Designing a nanobody against RamA

A tyrosine on one helix of RamA, a DNA-binding transcriptional regulator from Pantoea coffeiphila, lies within reach of all three binding loops (CDRs) of the starting nanobody. Every structure and binding effect described here comes from computation, not experiment.

The target sequence: MDFQQETVDDILPWIDEHIGLPLHIQDVAARSGYSKWYFQRLFRQRMNQTLGSYIRERRLYYASQDLALTELTVLDIALRYGFESQQSFTRLFTRYFKAPPARWRRTQR

The starting nanobody, and first running best: QVQLVESGGGLVQPGGSLRLSCAASGFTIRDYFMGWYRQAPGKQRELVARFLGPYRRGYADSVKGRFTISGDNAKNTVYLQMNSLKPEDTAVYYCNALKLLGDGSPGIENYWGQGTQVTVSS

Predicted complex (target, then binder):
Amino acid sequence: MDFQQETVDDILPWIDEHIGLPLHIQDVAARSGYSKWYFQRLFRQRMNQTLGSYIRERRLYYASQDLALTELTVLDIALRYGFESQQSFTRLFTRYFKAPPARWRRTQR
Amino acid sequence: QVQLVESGGGLVQPGGSLRLSCAASGFTIRDYFMGWYRQAPGKQRELVARFLGPYRRGYADSVKGRFTISGDNAKNTVYLQMNSLKPEDTAVYYCNALKLLGDGSPGIENYWGQGTQVTVSS
Repeated sequence: MDFQQETVDDILPWIDEHIGLPLHIQDVAARSGYSKWYFQRLFRQRMNQTLGSYIRERRLYYASQDLALTELTVLDIALRYGFESQQSFTRLFTRYFKAPPARWRRTQR
Repeated sequence: QVQLVESGGGLVQPGGSLRLSCAASGFTIRDYFMGWYRQAPGKQRELVARFLGPYRRGYADSVKGRFTISGDNAKNTVYLQMNSLKPEDTAVYYCNALKLLGDGSPGIENYWGQGTQVTVSS
């Protein structure tokens, strides 16, 4: 694994640690030491998906776990993970999990 | 072909300990979000423990401080260390593997093991 691929791998834990904070593609690229455009190319090569899609899917995962493990409202969870609205969060969550967030929560308890 | 096989369940006295194992085949546990659920008699299956990335773990409030999830990538196995067991922990424990699929058709892969019985009784 070359230095460029090791850089992508080293960023993955950092993304997870910052997933519940404001996290933009430029912030991730800045952490890498590469330009925004170059890092996104490296990321796609290593991960076979875009950086934006990766972050969005990780946020959905963490949101699903907050639904299962906390009493936070659906709105609070959506905002915590950087979704623009509860409506947009619910739509995307439902596409992946095949159930709205509140129903998903009930299946986990 | 995907398979999850739990083991390590049994009968234990209150205050005792057990270590559950989940051996995975057909996929690499590093690529999935691994976790443990349990189902007590007459209750719905509930999330007990989950990996939340490389350093963080999530636990149900009822087991915090008593249960620890861990993994061994070389053995392709996840574990649940259960300490200070209570009668309320009596359940069938299931290993779960979850992966989000975003390529063209968003969805999840969601695999379950057969379960292992844990009974906490005097």

Numbering runs sequentially along each chain rather than by an antibody scheme. All substitutions are in the binder.

1. What happens with leucine in place of Phe33 in CDR1 and phenylalanine in place of Pro106 in CDR3? Predicted binding is far weaker. Leu33 keeps the target's Tyr61 but loses its Arg58. Phe106 reaches the target's Leu92, yet gives up proline's backbone hydrogen bond to Lys98, and the binder's Gln44 also loses contacts. The added hydrophobic contact seems a poor trade.

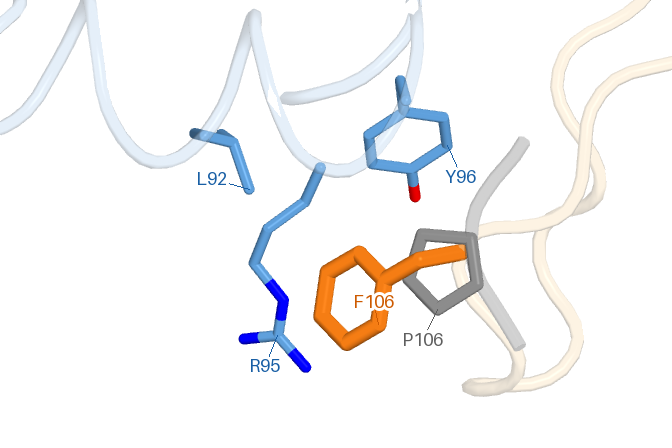
Phenylalanine in place of Pro106 near the target's Leu92, Arg95 and Tyr96, with the old side chain gray, the new one orange and target residues blue. The close-ups each come from a single predicted structure, whose polar contacts are dashed; the text goes by what most predictions agree on, which may be fewer bonds.

2. How does CDR3 take phenylalanine in place of Leu101 and alanine in place of Ile108? Predicted binding is much weaker, with no reliable pose. Leu101 only grazes the target, whereas Ile108 rests on the target's Phe97, a contact that alanine may be too short to keep.

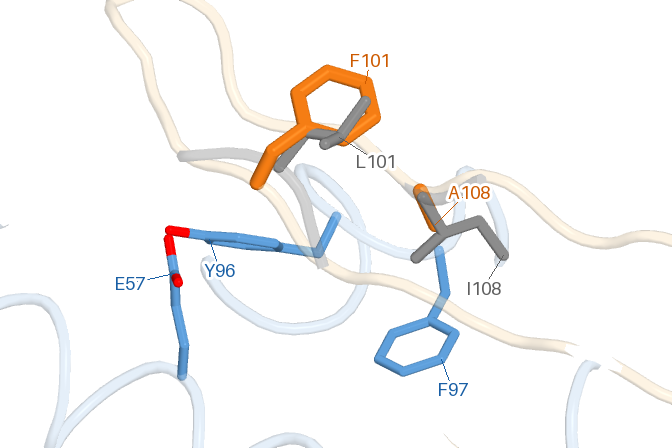
Phenylalanine in place of Leu101 and alanine in place of Ile108, with the target's Glu57, Tyr96 and Phe97.

3. What about phenylalanine in place of Leu52 and isoleucine in place of Tyr55, both in CDR2? The variant has far weaker predicted binding and an uncertain placement. Leu52 fits against the target's Tyr61, Tyr62 and Gln65, and Tyr55 against its Pro13 and Glu17. Reshaping either could spoil the fit.

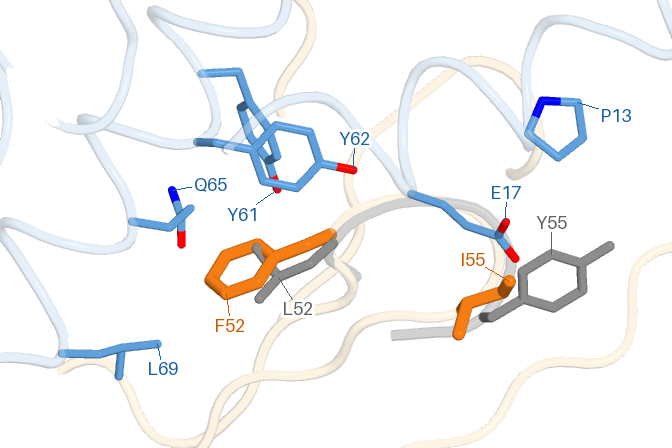
Phenylalanine in place of Leu52 and isoleucine in place of Tyr55, near the target's Pro13, Glu17, Tyr61 and Tyr62.

4. What follows from phenylalanine in place of Arg56 and methionine in place of Gly58 in CDR2, plus valine in place of Gly102 in CDR3? Predicted binding is far weaker, and no dependable pose emerges. Of the original residues, only Gly102 makes a firm contact, a backbone hydrogen bond to the target's Glu57. A greasy side chain may suit that charged neighbor poorly.

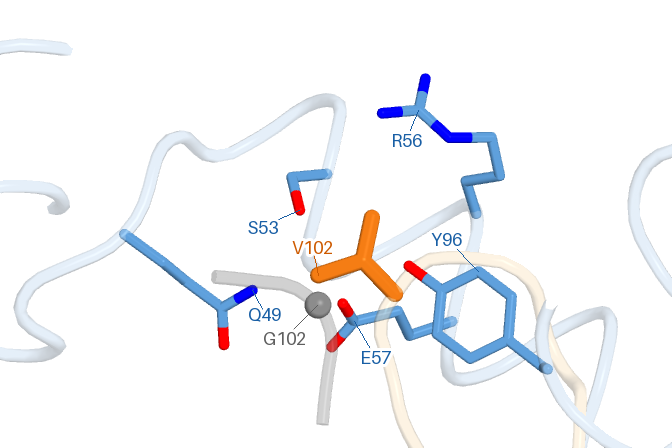
Valine in place of Gly102, overlaid on the earlier pose, near the target's Gln49, Glu57 and Tyr96.

5. How do tryptophan in place of Phe33 and arginine in place of Tyr55 fare? They give much weaker predicted binding. Trp33 still lies against the target's Arg58 and Tyr61, while Arg55 trades packing on its Pro13 and Glu17 for a salt bridge to Glu17. The binder's Gln44 and Gly102 lose hydrogen bonds, so a new charge pair need not mean a net gain.

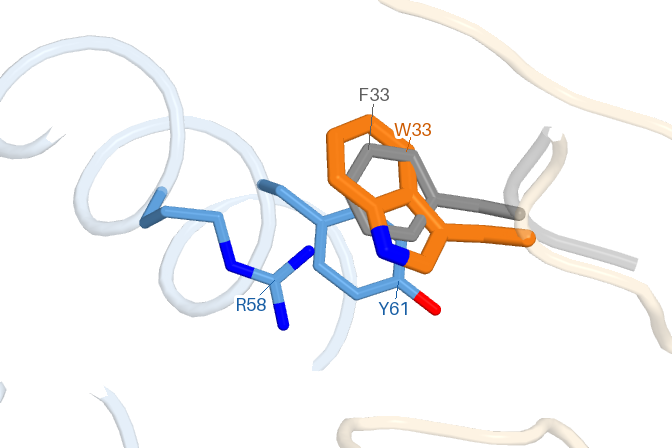
Tryptophan in place of Phe33, beside the target's Arg58 and Tyr61.

6. What comes of valine in place of Gly53 in CDR2, glycine in place of Arg56 and tryptophan in place of Leu101? Predicted binding is far weaker, leaving the pose unresolved. Gly53 hydrogen-bonds through its backbone to the target's Tyr62, and branched valine might disturb that geometry. The other original residues hardly meet the target.

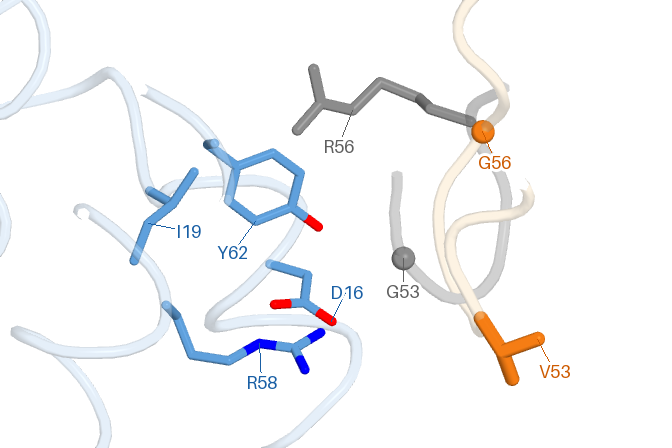
Valine in place of Gly53 and glycine in place of Arg56, overlaid on the earlier pose, with the target's Asp16, Arg58 and Tyr62.

7. And isoleucine in place of Phe33 with leucine in place of Gly102? The result is much weaker predicted binding, without a trustworthy pose. The variant removes a flat ring from the target's Arg58 and Tyr61 and puts hydrocarbon near its Glu57. Either could be costly.

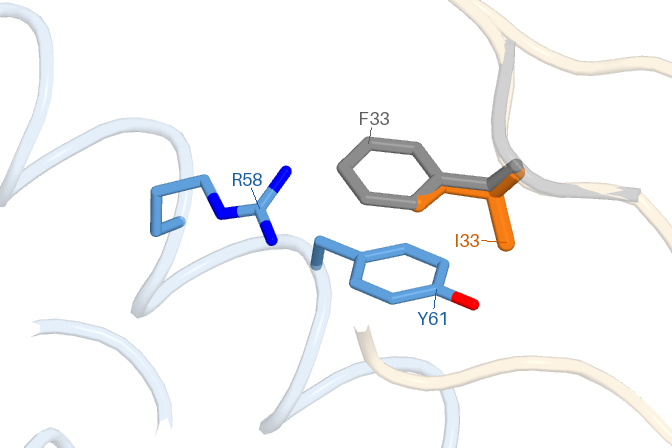
Isoleucine in place of Phe33, overlaid on the earlier pose, beside the target's Arg58 and Tyr61.

8. What do asparagine in place of Arg56 and glycine in place of Ile108 do? Predicted binding becomes far weaker, and the placement is uncertain. Glycine has no side chain to lay on the target's Phe97, and asparagine removes a positive charge near its Asp16, though Arg56 only brushes that residue.

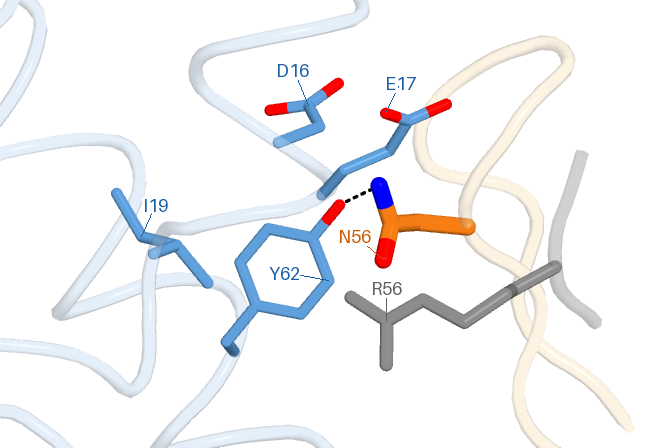
Asparagine in place of Arg56, near the target's Asp16, Glu17, Ile19 and Tyr62.

9. How does CDR3 respond to aspartate in place of Pro106 and valine in place of Gly107? Predicted binding is much weaker, with no settled pose. Proline restrains the loop and sits on the target's Arg95 and Tyr96, which Gly107 merely skims. Aspartate might seem a match for the target's nearby Arg95 and Lys98, but loop shape may matter more.

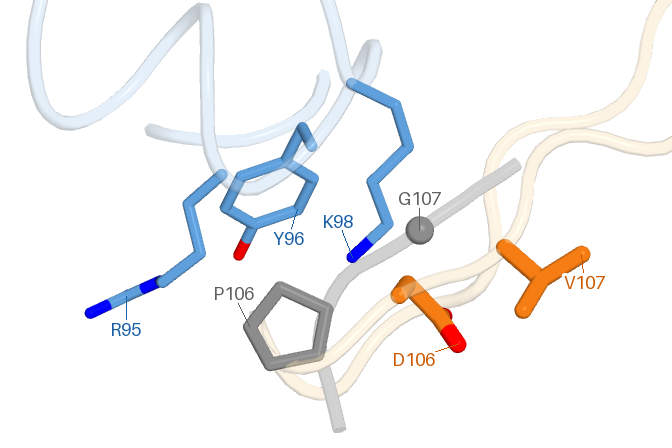
Aspartate in place of Pro106 and valine in place of Gly107, with the target's Arg95, Tyr96 and Lys98.

10. What is the effect of tryptophan in place of Gly58 and phenylalanine in place of Leu101? Far weaker binding is predicted, and no pose is convincing. Gly58 just brushes the target's Leu69, as Leu101 does its Glu57 and Tyr96. Such faint contacts do not explain the loss.

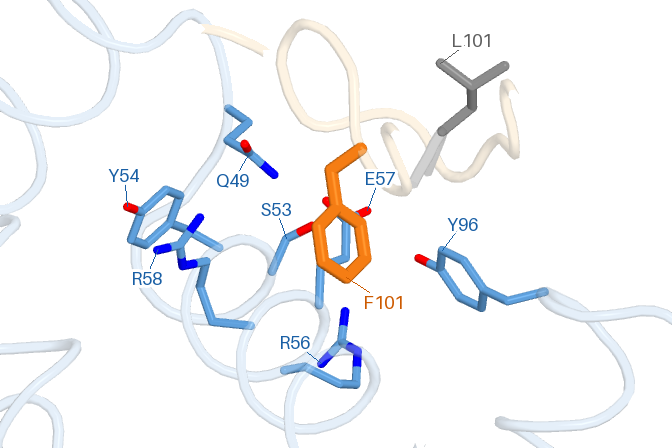
Phenylalanine in place of Leu101, overlaid on the earlier pose, near the target's Glu57 and Tyr96.

11. What if the variant has alanine in place of Leu52 and aspartate in place of Pro106? Predicted binding is far weaker, with the pose in doubt. Alanine offers little surface to the target's Tyr61 and Tyr62, and aspartate removes the ring resting on its Tyr96. Both loops probably lose packing.

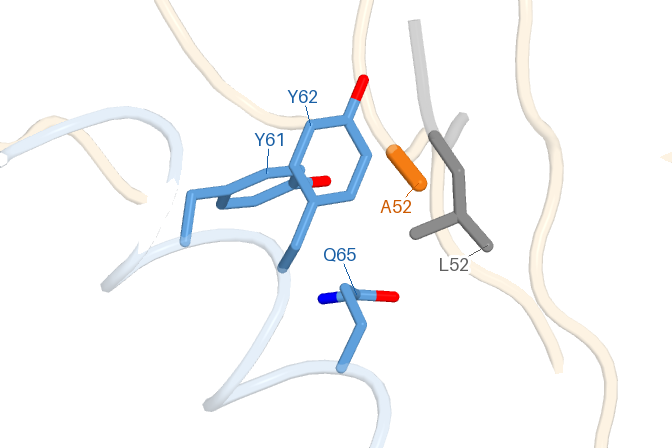
Alanine in place of Leu52, beside the target's Tyr61, Tyr62 and Gln65.

12. How about tyrosine in place of Phe33 and methionine in place of Leu98 in CDR3? Predicted binding is stronger, and this variant becomes the running best. Tyr33 keeps the ring's packing and adds a hydrogen bond to the target's Arg58, as does the backbone of the binder's Leu52. Flexible Met98 stays on the target's Tyr61. The new bonds plausibly outweigh lost packing on the target's Pro13 and Phe97, though neither substitution is tested alone.

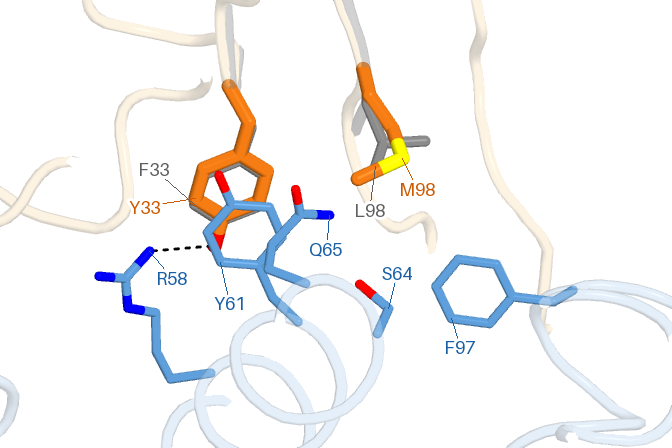
Tyrosine in place of Phe33 and methionine in place of Leu98, near the target's Arg58, Tyr61 and Phe97.

13. What happens in CDR2 with asparagine in place of both Pro54 and Arg56? Predicted binding is much weaker. Asn54 makes no lasting contact where proline met the target's Asp16, and Asn56 leaves the target's Tyr62 to hydrogen-bond with Asp16. The pose shifts, exchanging framework contacts, so the cause is hard to locate.

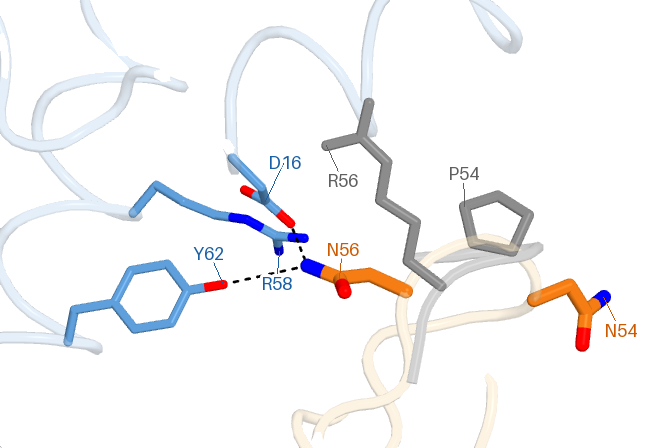
Asparagine in place of Pro54 and Arg56, with the old binder overlaid on the new pose, near the target's Asp16, Arg58 and Tyr62.

14. What do alanine in place of Pro54 and isoleucine in place of Gly107 bring? They bring far weaker predicted binding. Ala54 touches the target's Pro13 instead of Asp16, while Ile107 only grazes its Tyr96. Backbone hydrogen bonds to the target's Arg58, Tyr96 and Lys98 disappear, suggesting that the loops sit less well.

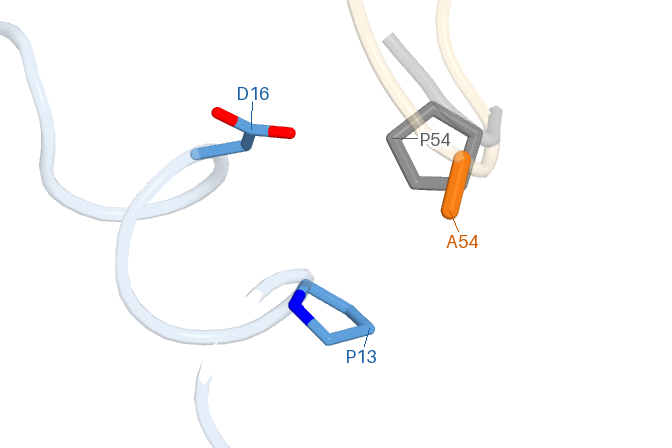
Alanine in place of Pro54, near the target's Pro13 and Asp16.

15. And leucine back in place of Met98, with valine in place of Ile108? Predicted binding is weaker. Leu98 still meets the target's Tyr61, and Val108 keeps both the backbone bond to its Tyr96 and the packing on Phe97. Unchanged partners leave the decline unexplained, although shorter side chains may fit less snugly.

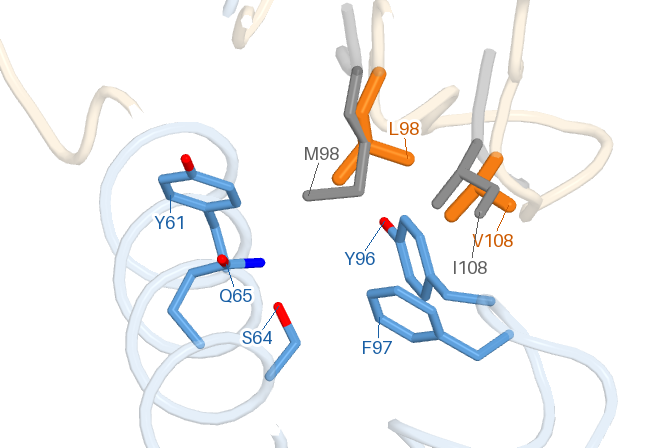
Leucine in place of Met98 and valine in place of Ile108, with the target's Tyr61, Tyr96 and Phe97.

16. How do histidine in place of Arg56 and methionine in place of Tyr59 fare in CDR2? Predicted binding ends up far weaker. Position 56 moves from the target's Tyr62 to its Asp16, but histidine is usually uncharged. Met59 loses tyrosine's faint touch on the target's Leu69. Framework contacts with the target's Arg106 and Arg109 also vanish, which may contribute.

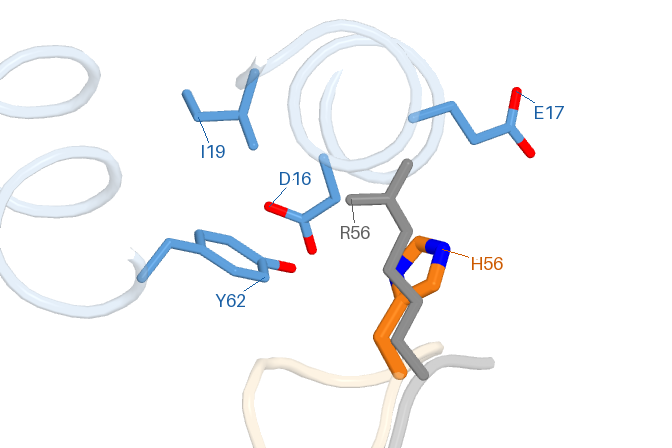
Histidine in place of Arg56, near the target's Asp16, Glu17, Ile19 and Tyr62.

17. What results from phenylalanine in place of Pro54, aspartate in place of Gly58 and asparagine in place of Gly102? Stronger predicted binding makes this the running best. Phe54 leaves the target's Asp16 for a patch formed by Asp9, Leu12 and Arg46. Asp58 has no stable contact, and Asn102 loses glycine's bond to the target's Glu57. The pose shifts, moving the binder's framework Tyr37 from the target's Gln108 to Gln65 and Leu69. The ring's new packing is a plausible cause, but it is not isolated.

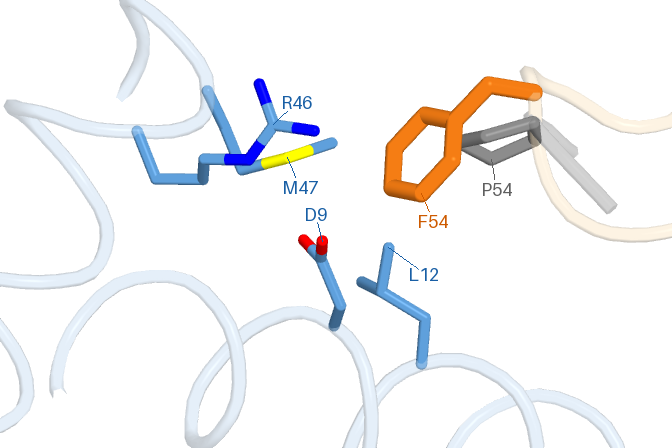
Phenylalanine in place of Pro54, with the old binder overlaid on the new pose, beside the target's Asp9, Leu12, Arg46 and Met47.

18. What about tyrosine in place of Leu52 and histidine in place of Phe54? This variant's predicted binding is weaker. Tyr52 still touches the target's Arg58 but loses the backbone bond to it and the packing on Tyr61 and Tyr62. More polar His54 leaves the target's Leu12 patch, and the binder's Tyr55 loses hydrogen bonds to the target's Asp16 and Arg58. Having a ring is apparently not enough.

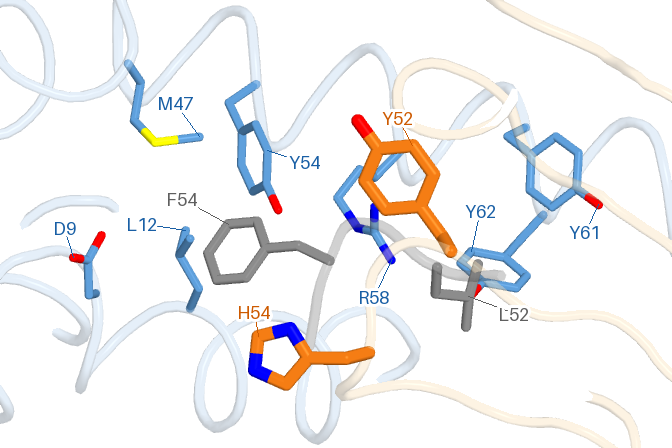
Tyrosine in place of Leu52 and histidine in place of Phe54, near the target's Leu12, Arg58, Tyr61 and Tyr62.

19. What follows from histidine in place of Tyr59 and isoleucine in place of Leu100 in CDR3? Predicted binding is stronger, and both substitutions join the running best. Position 59 has no persistent contact before or after. Ile100 keeps the target's Glu57, Leu60, Tyr61 and Tyr96 but releases Phe97. The binder's Tyr33 gains a hydrogen bond to the target's Glu57, and Asn102 one to its Gln49, so isoleucine's branching may help seat its neighbors.

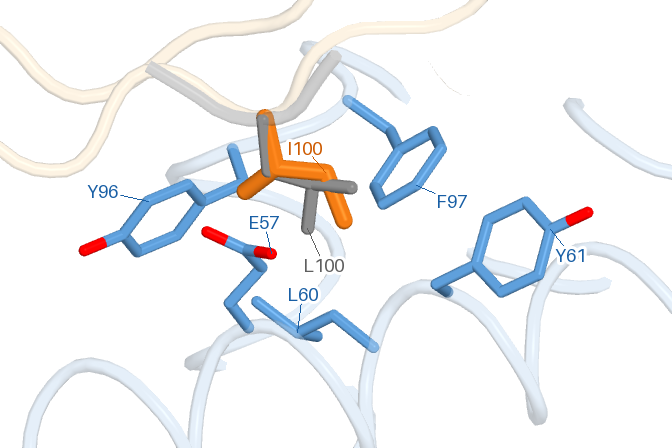
Isoleucine in place of Leu100, among the target's Glu57, Leu60, Tyr61, Tyr96 and Phe97.

That variant is the best overall, with a confidently modelled interface and far stronger predicted binding than the start. Its new residues are Tyr33, Phe54, Asp58, His59, Met98, Ile100 and Asn102.

The final sequence: QVQLVESGGGLVQPGGSLRLSCAASGFTIRDYYMGWYRQAPGKQRELVARFLGFYRRDHADSVKGRFTISGDNAKNTVYLQMNSLKPEDTAVYYCNAMKILNDGSPGIENYWGQGTQVTVSS

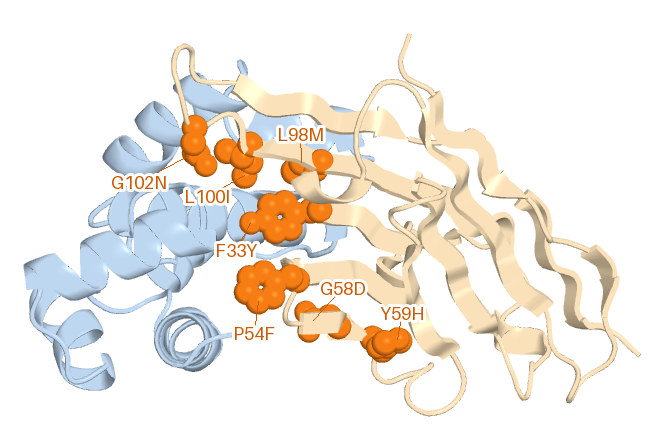
The whole final complex, with the target pale blue, the binder pale orange and side chains that differ from the start as orange spheres.

What does this target want? The predictions favor hydrophobic side chains of fitting shape around its Tyr61, Tyr96 and Phe97, supplied by the binder's Leu52, Met98, Ile100, Pro106 and Ile108, with Phe54 on the target's Leu12 and Met47. They also favor polar partners alongside: the binder's Tyr33 for the target's Glu57 and Arg58, Tyr55 for Asp16 and Arg58, Arg56 for a salt bridge to Asp16, Asn102 for Gln49 and Glu57, and Tyr37 and Arg50 for Gln65.

Because substitutions come in groups, the warnings are tentative. The predictions disfavor replacing the binder's Leu52, Tyr55, Arg56 or Pro106, shrinking Ile108, and using aliphatic residues or tryptophan at 33, aromatics at 101, or branched hydrophobic side chains in place of the glycines at 53, 102 and 107.